Substitutions in a minibinder against a Peptostreptococcus phage protein

The site on this phage protein from Peptostreptococcus posed a mixed chemical problem. Its helices presented aromatic and aliphatic side chains, while the adjoining loops carried both acidic and basic groups, so a partner had to cover a nonpolar surface without leaving nearby charges poorly matched. All structures and binding outcomes described here were computed, not measured.

Target sequence: MAKKNVEKKENEAVQERVEELYDKQDFIDNAKELGYERYIVVGALFDCDKDRLSKKELDNLVNKFLRK

Starting binder sequence: SPQEEALAEALLSALERILPLVEDEEEARLAVRAVLSYVRRRRKRGRHLSRKELKEIRRKLADFFPDPSQQKVVRILVEAVEAAN

Folding the sequences together gives this model.
């Protein structure tokens, strides 16, 4: 997560905003801020070939990993 | 398939061996599940994992268990995959 995104724009309703991409390690290091235990994020990323992901992509992988 | 069942049994046996070594049982169970899913997706019918793929599994397991004191946990899990390969 980039902390500066909080203060970038005062009106964040623009739909054309490009989803930010983060490295796998960034997600792992910041898992609890995202609402996940660290090992959940590591597990979700275990079989992911992409080096950089959006938050939405991570959430989808976590849901897929935990489905059971 | 018999090969998938052998892998699952090897990893479940390994899980029993690592449970006393970990602080979080859920983490250990999820690591086994992640490895099992990874191997199943990489191993085509009847094909064995390559040496590079086995090294990659070890690297990814070190992300689960990054503390040097947990190297035995990683070793046990990798050995289970190798034995079932």
């Amino acid at each position: 997560m980039a902390k500066k995104n909080v203060e970038k724009k005062e009106n964040e309703a623009v739909q054309e905003r490009v989803e930010e991409l983060y490295d796998k390690q960034d997600f792992i290091d910041n898992a609890k801020e995202l609402g996940y235990e660290r090992y959940i994020v590591v597990g979700a990323l275990f079989d992911c070939d992409k080096d950089r992901l959006s938050k939405k992509e991570l959430d989808n992988l976590v849901n897929k990993f935990l489905r059971k | 398939s018999p090969q998938e069942e052998a892998l699952a049994e090897a990893l479940l046996s390994a899980l029993e061996r690592i449970l006393p070594l970990v602080e979080d049982e859920e983490e250990a169970r999820l690591a086994v599940r992640a490895v099992l899913s990874y191997v199943r997706r990489r191993r085509k019918r009847g094909r064995h994992l390559s040496r590079k793929e086995l090294k990659e599994i070890r690297r990814k397991l070190a992300d689960f268990f990054p503390d040097p004191s947990q190297q035995k946990v990683v070793r046990i899990l990798v050995e289970a995959v190798e034995a079932a390969n």

In the starting model, the 85-residue binder met the target mainly through its second and third helices. These lay against target Y39, F46 and F65, with binder arginines reaching target D47 and D49. Substitutions always refer to the binder. Each trial was made from, and compared with, the best design up to that point, termed the parent sequence.

Trial 1. What L30K, R41M and P66D together did to predicted binding was weaken it greatly. In the second helix, binder L30 had rested on target Y39 and F65, and binder R41 had formed a salt bridge with target D47. Binder P66, in a loop, had only grazed target R38. The variant had no reliable bound model. Placing a charge against aromatic rings and removing an ion pair were both plausible costs, but they could not be separated.

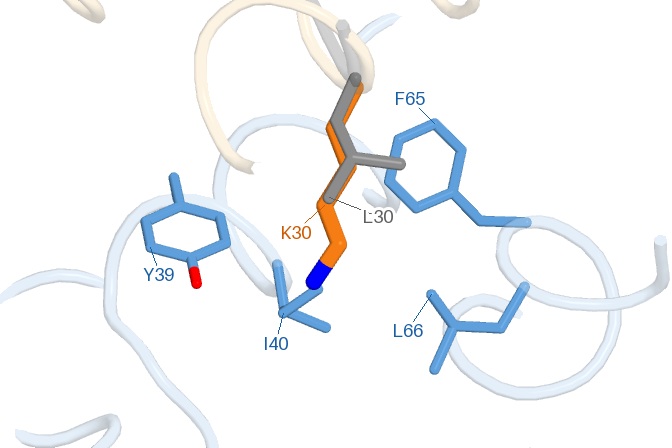
L30K near target Y39, I40, F65 and L66, with the variant laid onto the parent's pose (old side chain gray, new one orange, target residues blue). Dashes in these pictures mark polar contacts in a single prediction; only those that persist from model to model count as bonds in the text.

Trial 2. The predicted effect of R33M was weaker binding. Binder R33, in the second helix, had donated a hydrogen bond to the backbone of target F65 and lain against target K68. Methionine kept the K68 contact but had no side-chain donor, suggesting that the hydrogen bond near the target's C terminus mattered.

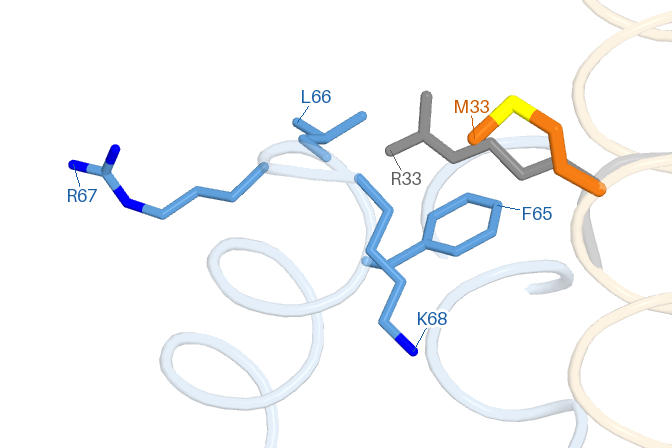
R33M beside target F65, L66, R67 and K68.

Trial 3. The binder bearing E27L, S37E and K60R was predicted to hold the target less well than the parent sequence. In the second helix, position 27 still touched target Y39, and position 37 remained at the fringe of target D47. In the third, binder R60 preserved the lysine's contacts with target F46 and added a salt bridge to target D49, while binder A34 lost contact with target F65. That loss, or an acid placed near D47, may have outweighed the new ion pair.

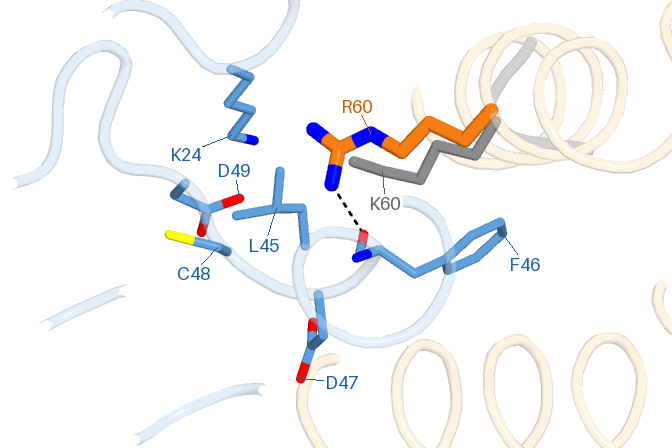
K60R with target K24, F46, D47 and D49.

Trial 4. The complex with the E26A, R42A and D63S variant was computed to be far less tight than the parent's. Binder E26 had hydrogen-bonded to target Y39, binder R42 had paired with target D47 and D49, and binder D63 had made a backbone hydrogen bond to target R38. No dependable pose emerged. Alanine could not replace the arginine's salt bridges, a possible cause that this trial did not isolate.

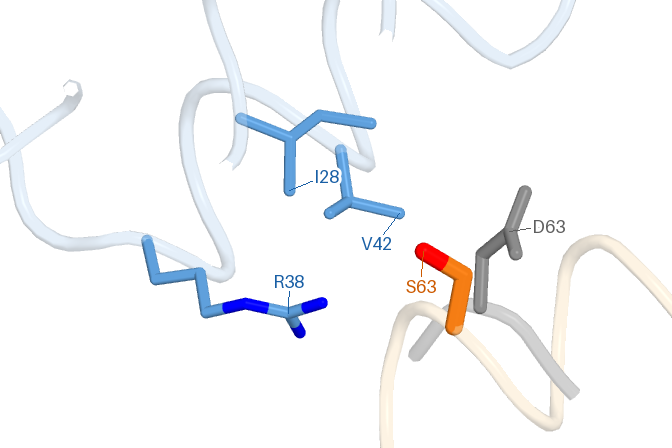
D63S near target I28, R38 and V42.

Trial 5. With K60R and L61F, both in the third helix, binding was expected to decrease. Arginine again reproduced the lysine's contacts, this time without bridging to target D49. Binder L61 had sat against target F46, whereas phenylalanine scarcely reached it, and binder R41 gained a salt bridge to D49. The rigid ring may have fitted less well than leucine, although K60R could also have contributed.

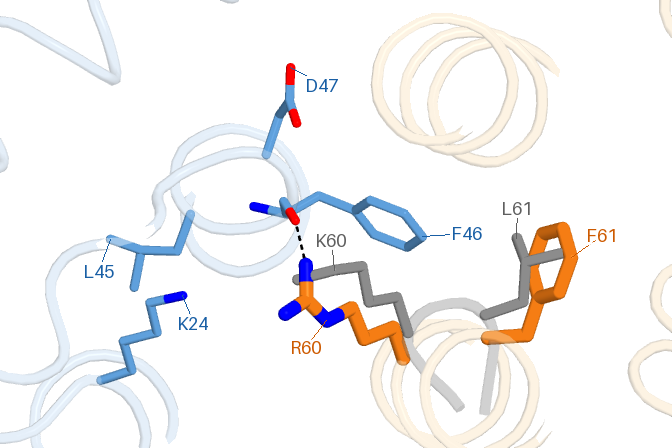
K60R and L61F with target K24, L45, F46 and D47.

Trial 6. Carrying A34L, R42N and D63Y, the binder was predicted to attach far less firmly. Binder A34, in the second helix, had fitted against target F46 and F65, where leucine might have been too bulky. R42N removed the charge that paired with target D47 and D49, and D63Y put a large ring near target R38. Without a credible bound model, the loss could not be assigned to any one of them.

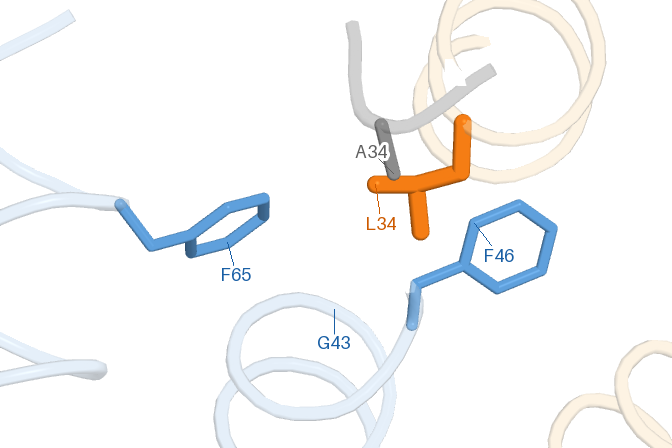
A34L among target G43, F46 and F65.

Trial 7. What L30M did to modelled binding was strengthen it. Methionine retained the leucine's contacts with target Y39 and F65 and also reached target I40, while binder R41 settled against target D47. The longer, unbranched side chain probably followed this nonpolar surface more closely. The variant became the parent sequence.

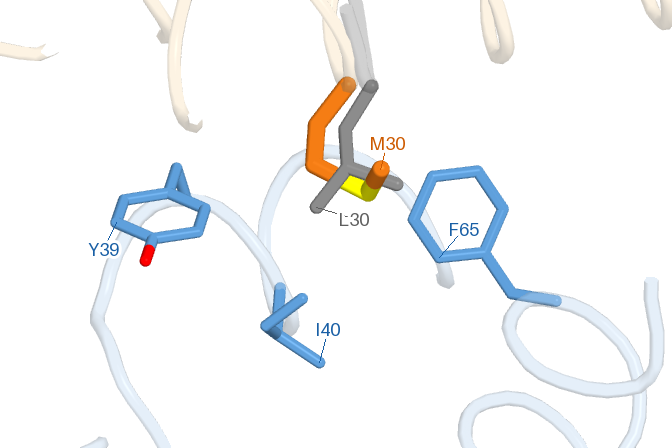
L30M with target Y39, I40 and F65.

Trial 8. The predicted effect of D24N, E26M and R33K was stronger binding. Binder position 24, in the loop before the second helix, stayed marginal to target Y39, and binder M26 lay on that ring as the glutamate had. Binder K33 kept the hydrogen bond to the backbone of target F65 and added one to that of target R67, but gave up contact with target L66. Either less charge beside the tyrosine or better backbone bonding could have explained the gain. All three substitutions were carried forward.

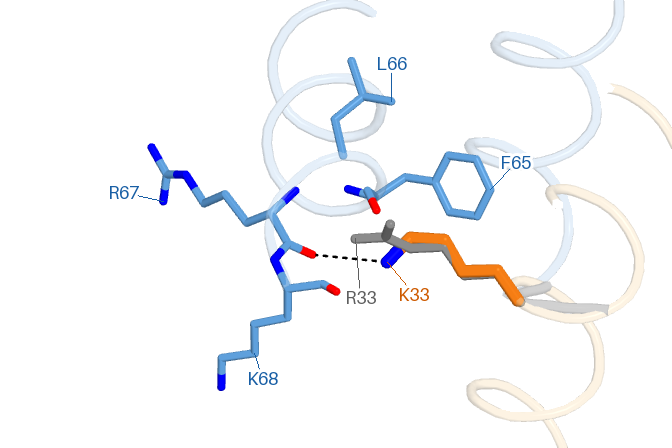
R33K beside target F65, L66, R67 and K68.

Trial 9. The binder bearing M26F, K33L and K60V was predicted to hold the target far less well than the parent sequence. Binder M26 had touched target Y39, while binder K33 had hydrogen-bonded to the backbone of target F65 and R67, and binder K60 to that of target F46. The variant could not be placed with confidence. Neither leucine nor valine offers a side-chain donor, which may have been the problem, though a misfit of the new ring was not excluded.

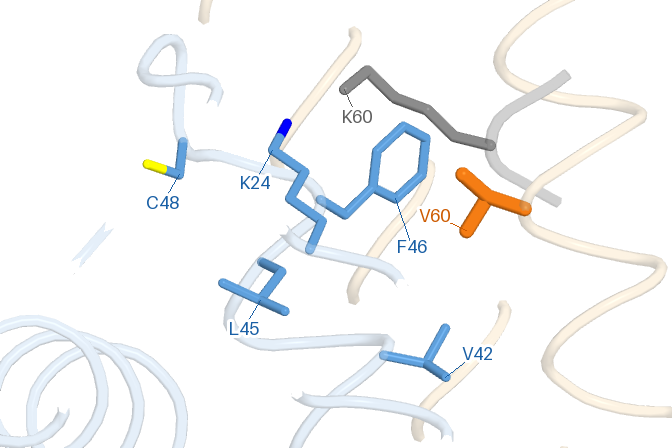
K60V near target K24, V42, L45 and F46.

Trial 10. The complex with the V35T variant was computed to be about as tight as the parent's. Binder V35, in the second helix, had leaned on target F46; threonine, similar in shape but more polar, only brushed it. Binder D63 also lost contact with target V42. Neither contact appeared to contribute much, and valine was retained.

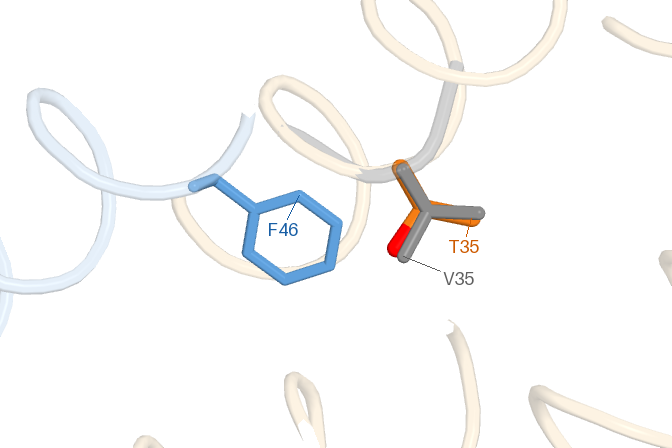
V35T beside target F46.

Trial 11. With Y38R, binding was expected to stay roughly level. Like the tyrosine it replaced in the second helix, arginine lay against target F46 and D47, and it added a hydrogen bond to the F46 backbone and a salt bridge to D47. These brought no evident benefit, perhaps because binder R41 and R42 already served that acid. The parent sequence was unchanged.

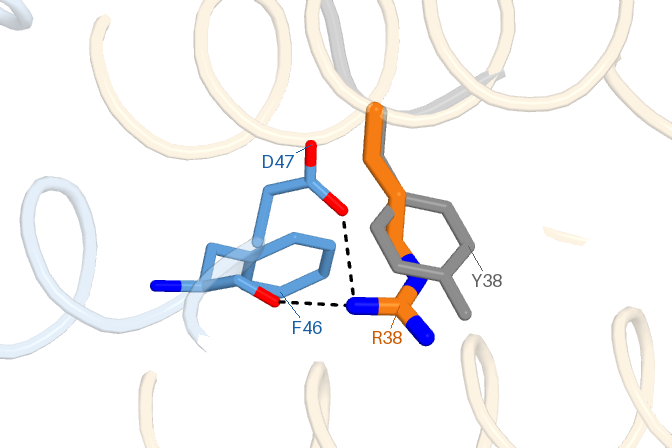
Y38R with target F46 and D47.

Trial 12. Carrying Y38F, the binder was predicted to attach about as firmly as before. Phenylalanine preserved the contacts with target F46 and D47, although binder R42 lost its salt bridge to target D49. The hydroxyl therefore seemed dispensable, as did that particular ion pair. Tyrosine stayed in the parent sequence.

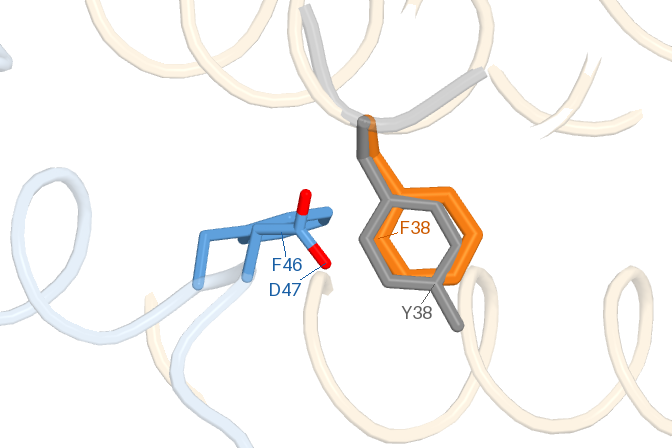
Y38F with target F46 and D47.

Trial 13. What Y38E and F64V did to predicted binding was weaken it severely. Binder F64, in the third helix, had spanned target Y39, V42, G43 and F46, an area that valine was probably too small to cover. Y38E meanwhile put a negative charge at a position facing target D47. No trustworthy pose was obtained, and either substitution could have been responsible.

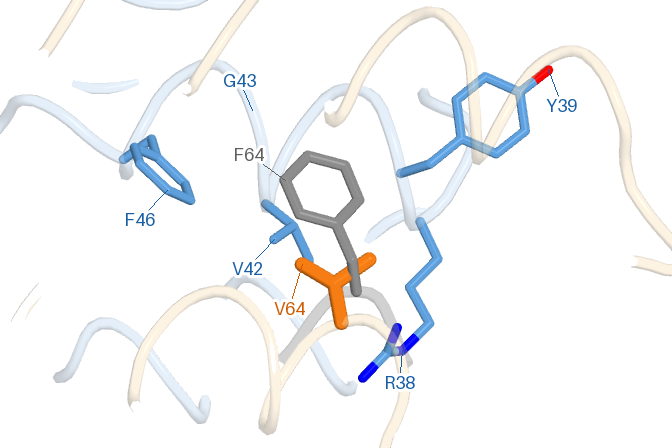
F64V near target Y39, V42, G43 and F46, with the variant laid onto the parent's pose.

Trial 14. The computed effect of M26L, E27A and A34P was much weaker binding. Binder L26 largely withdrew from target Y39, while binder A27 still touched it and binder P34 still met target F46 and F65. Polar contacts appeared elsewhere, including binder S37 to target D47, but binder F64 lost target F46 and binder D63 lost target V42. Proline lacks the amide hydrogen that a helix needs and may have distorted the binding face, though it was not tested alone.

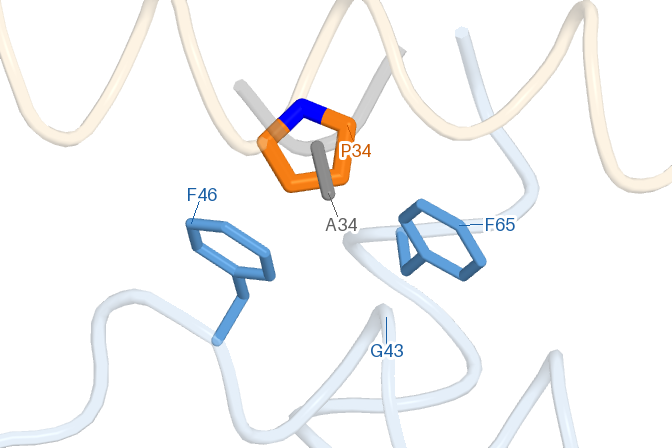
A34P among target G43, F46 and F65.

Trial 15. The binder bearing K33D was predicted to hold the target less well than the parent sequence. Aspartate lost the lysine's packing on target F65 and its hydrogen bonds to the backbone of target F65 and R67, and only skimmed target K68. A new contact between binder P66 and target R38 did not compensate. As with R33M, the result suggested that this position needed a long donor, even beside basic target residues.

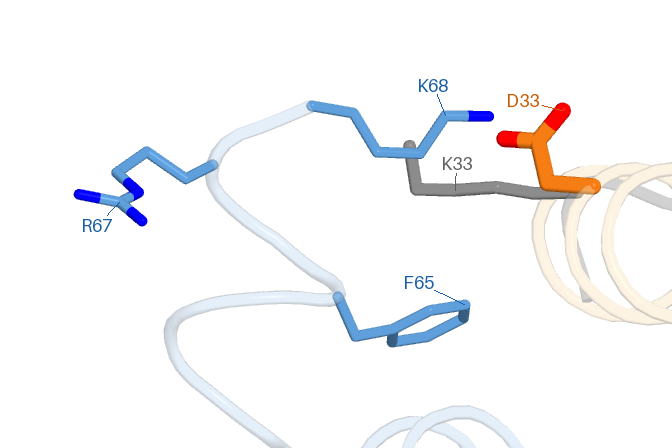
K33D beside target F65, R67 and K68.

Trial 16. The complex with the S37L and F64W variant was computed to be tighter than the parent's. Binder S37 had hardly touched target D47, whereas leucine lay against target F65 and K68. Binder W64 covered target V42, G43 and F46 but no longer Y39. Binder K33 gained a hydrogen bond to the backbone of target L66 and contact with K68, while binder D63 lost its contacts with target R38 and V42. Broader nonpolar coverage was a plausible explanation, though neither substitution could be credited alone. Both were carried forward.

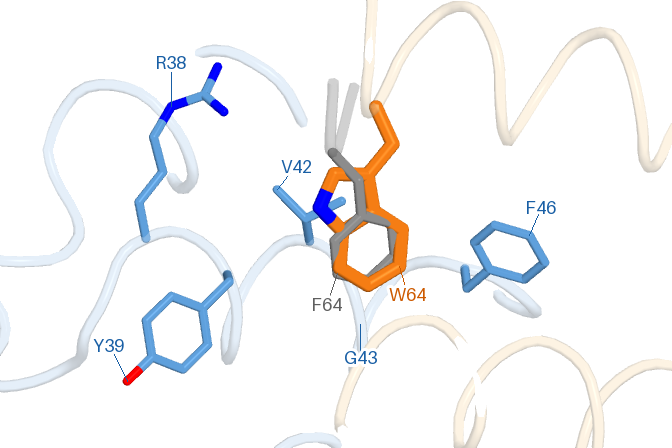
F64W with target R38, Y39, V42, G43 and F46.

Trial 17. With K60S, binding was expected to fall sharply. Binder K60 had lain along target F46 and hydrogen-bonded to its backbone, despite the like charge of nearby target K24. The variant yielded no convincing pose. Serine was presumably too short for either role, and relief of the repulsion did not make up for it.

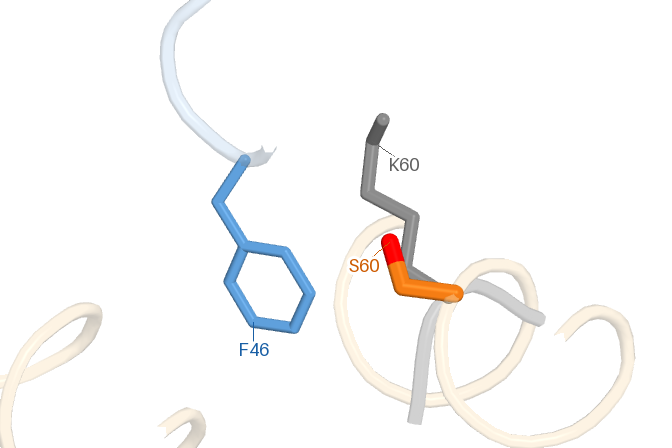
K60S beside target F46.

The best design was that of trial 16, which carried D24N, E26M, L30M, R33K, S37L and F64W. Its interface was modelled with confidence, and its predicted binding was far better than that of the starting sequence.

Final binder sequence: SPQEEALAEALLSALERILPLVENEMEARMAVKAVLLYVRRRRKRGRHLSRKELKEIRRKLADWFPDPSQQKVVRILVEAVEAAN

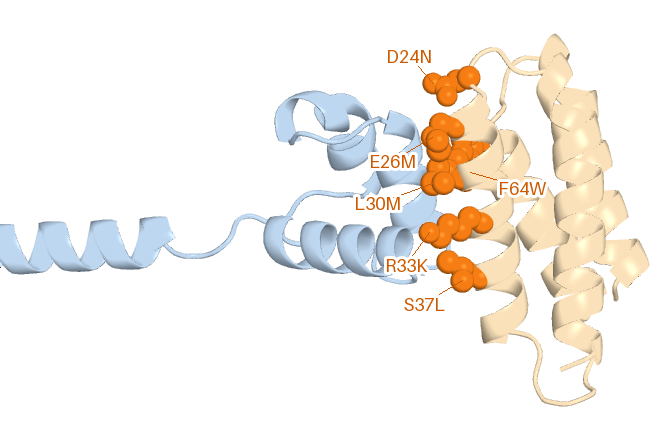
The final complex, with the target pale blue, the binder pale orange and side chains that differ from the start shown as orange spheres.

Overall, the predictions favored nonpolar coverage of the target's helices, bordered by long hydrogen-bond donors. Methionine at binder position 30 suited target Y39, I40 and F65. Lysine at binder position 60 suited target F46 and its backbone, and lysine or arginine at 33 suited the backbone of the target's C terminus. Evidence from combined substitutions also favored a large aromatic at binder position 64 over target V42, G43 and F46, leucine at 37 against target F65 and K68, and uncharged residues at 24 and 26 beside target Y39. It supported keeping binder A34, L61 and the arginines at 41 and 42 that faced the target's acidic loop. Binder position 35 tolerated threonine, and 38 accepted tyrosine, phenylalanine or arginine.

The predictions disfavored a short side chain at binder position 60 and a nonpolar or acidic one at 33. Less certainly, they argued against charge at 30, bulk or proline at 34, acids facing target D47, and a small residue at 64. Additional salt bridges to the target's acidic loop did not by themselves improve predicted binding.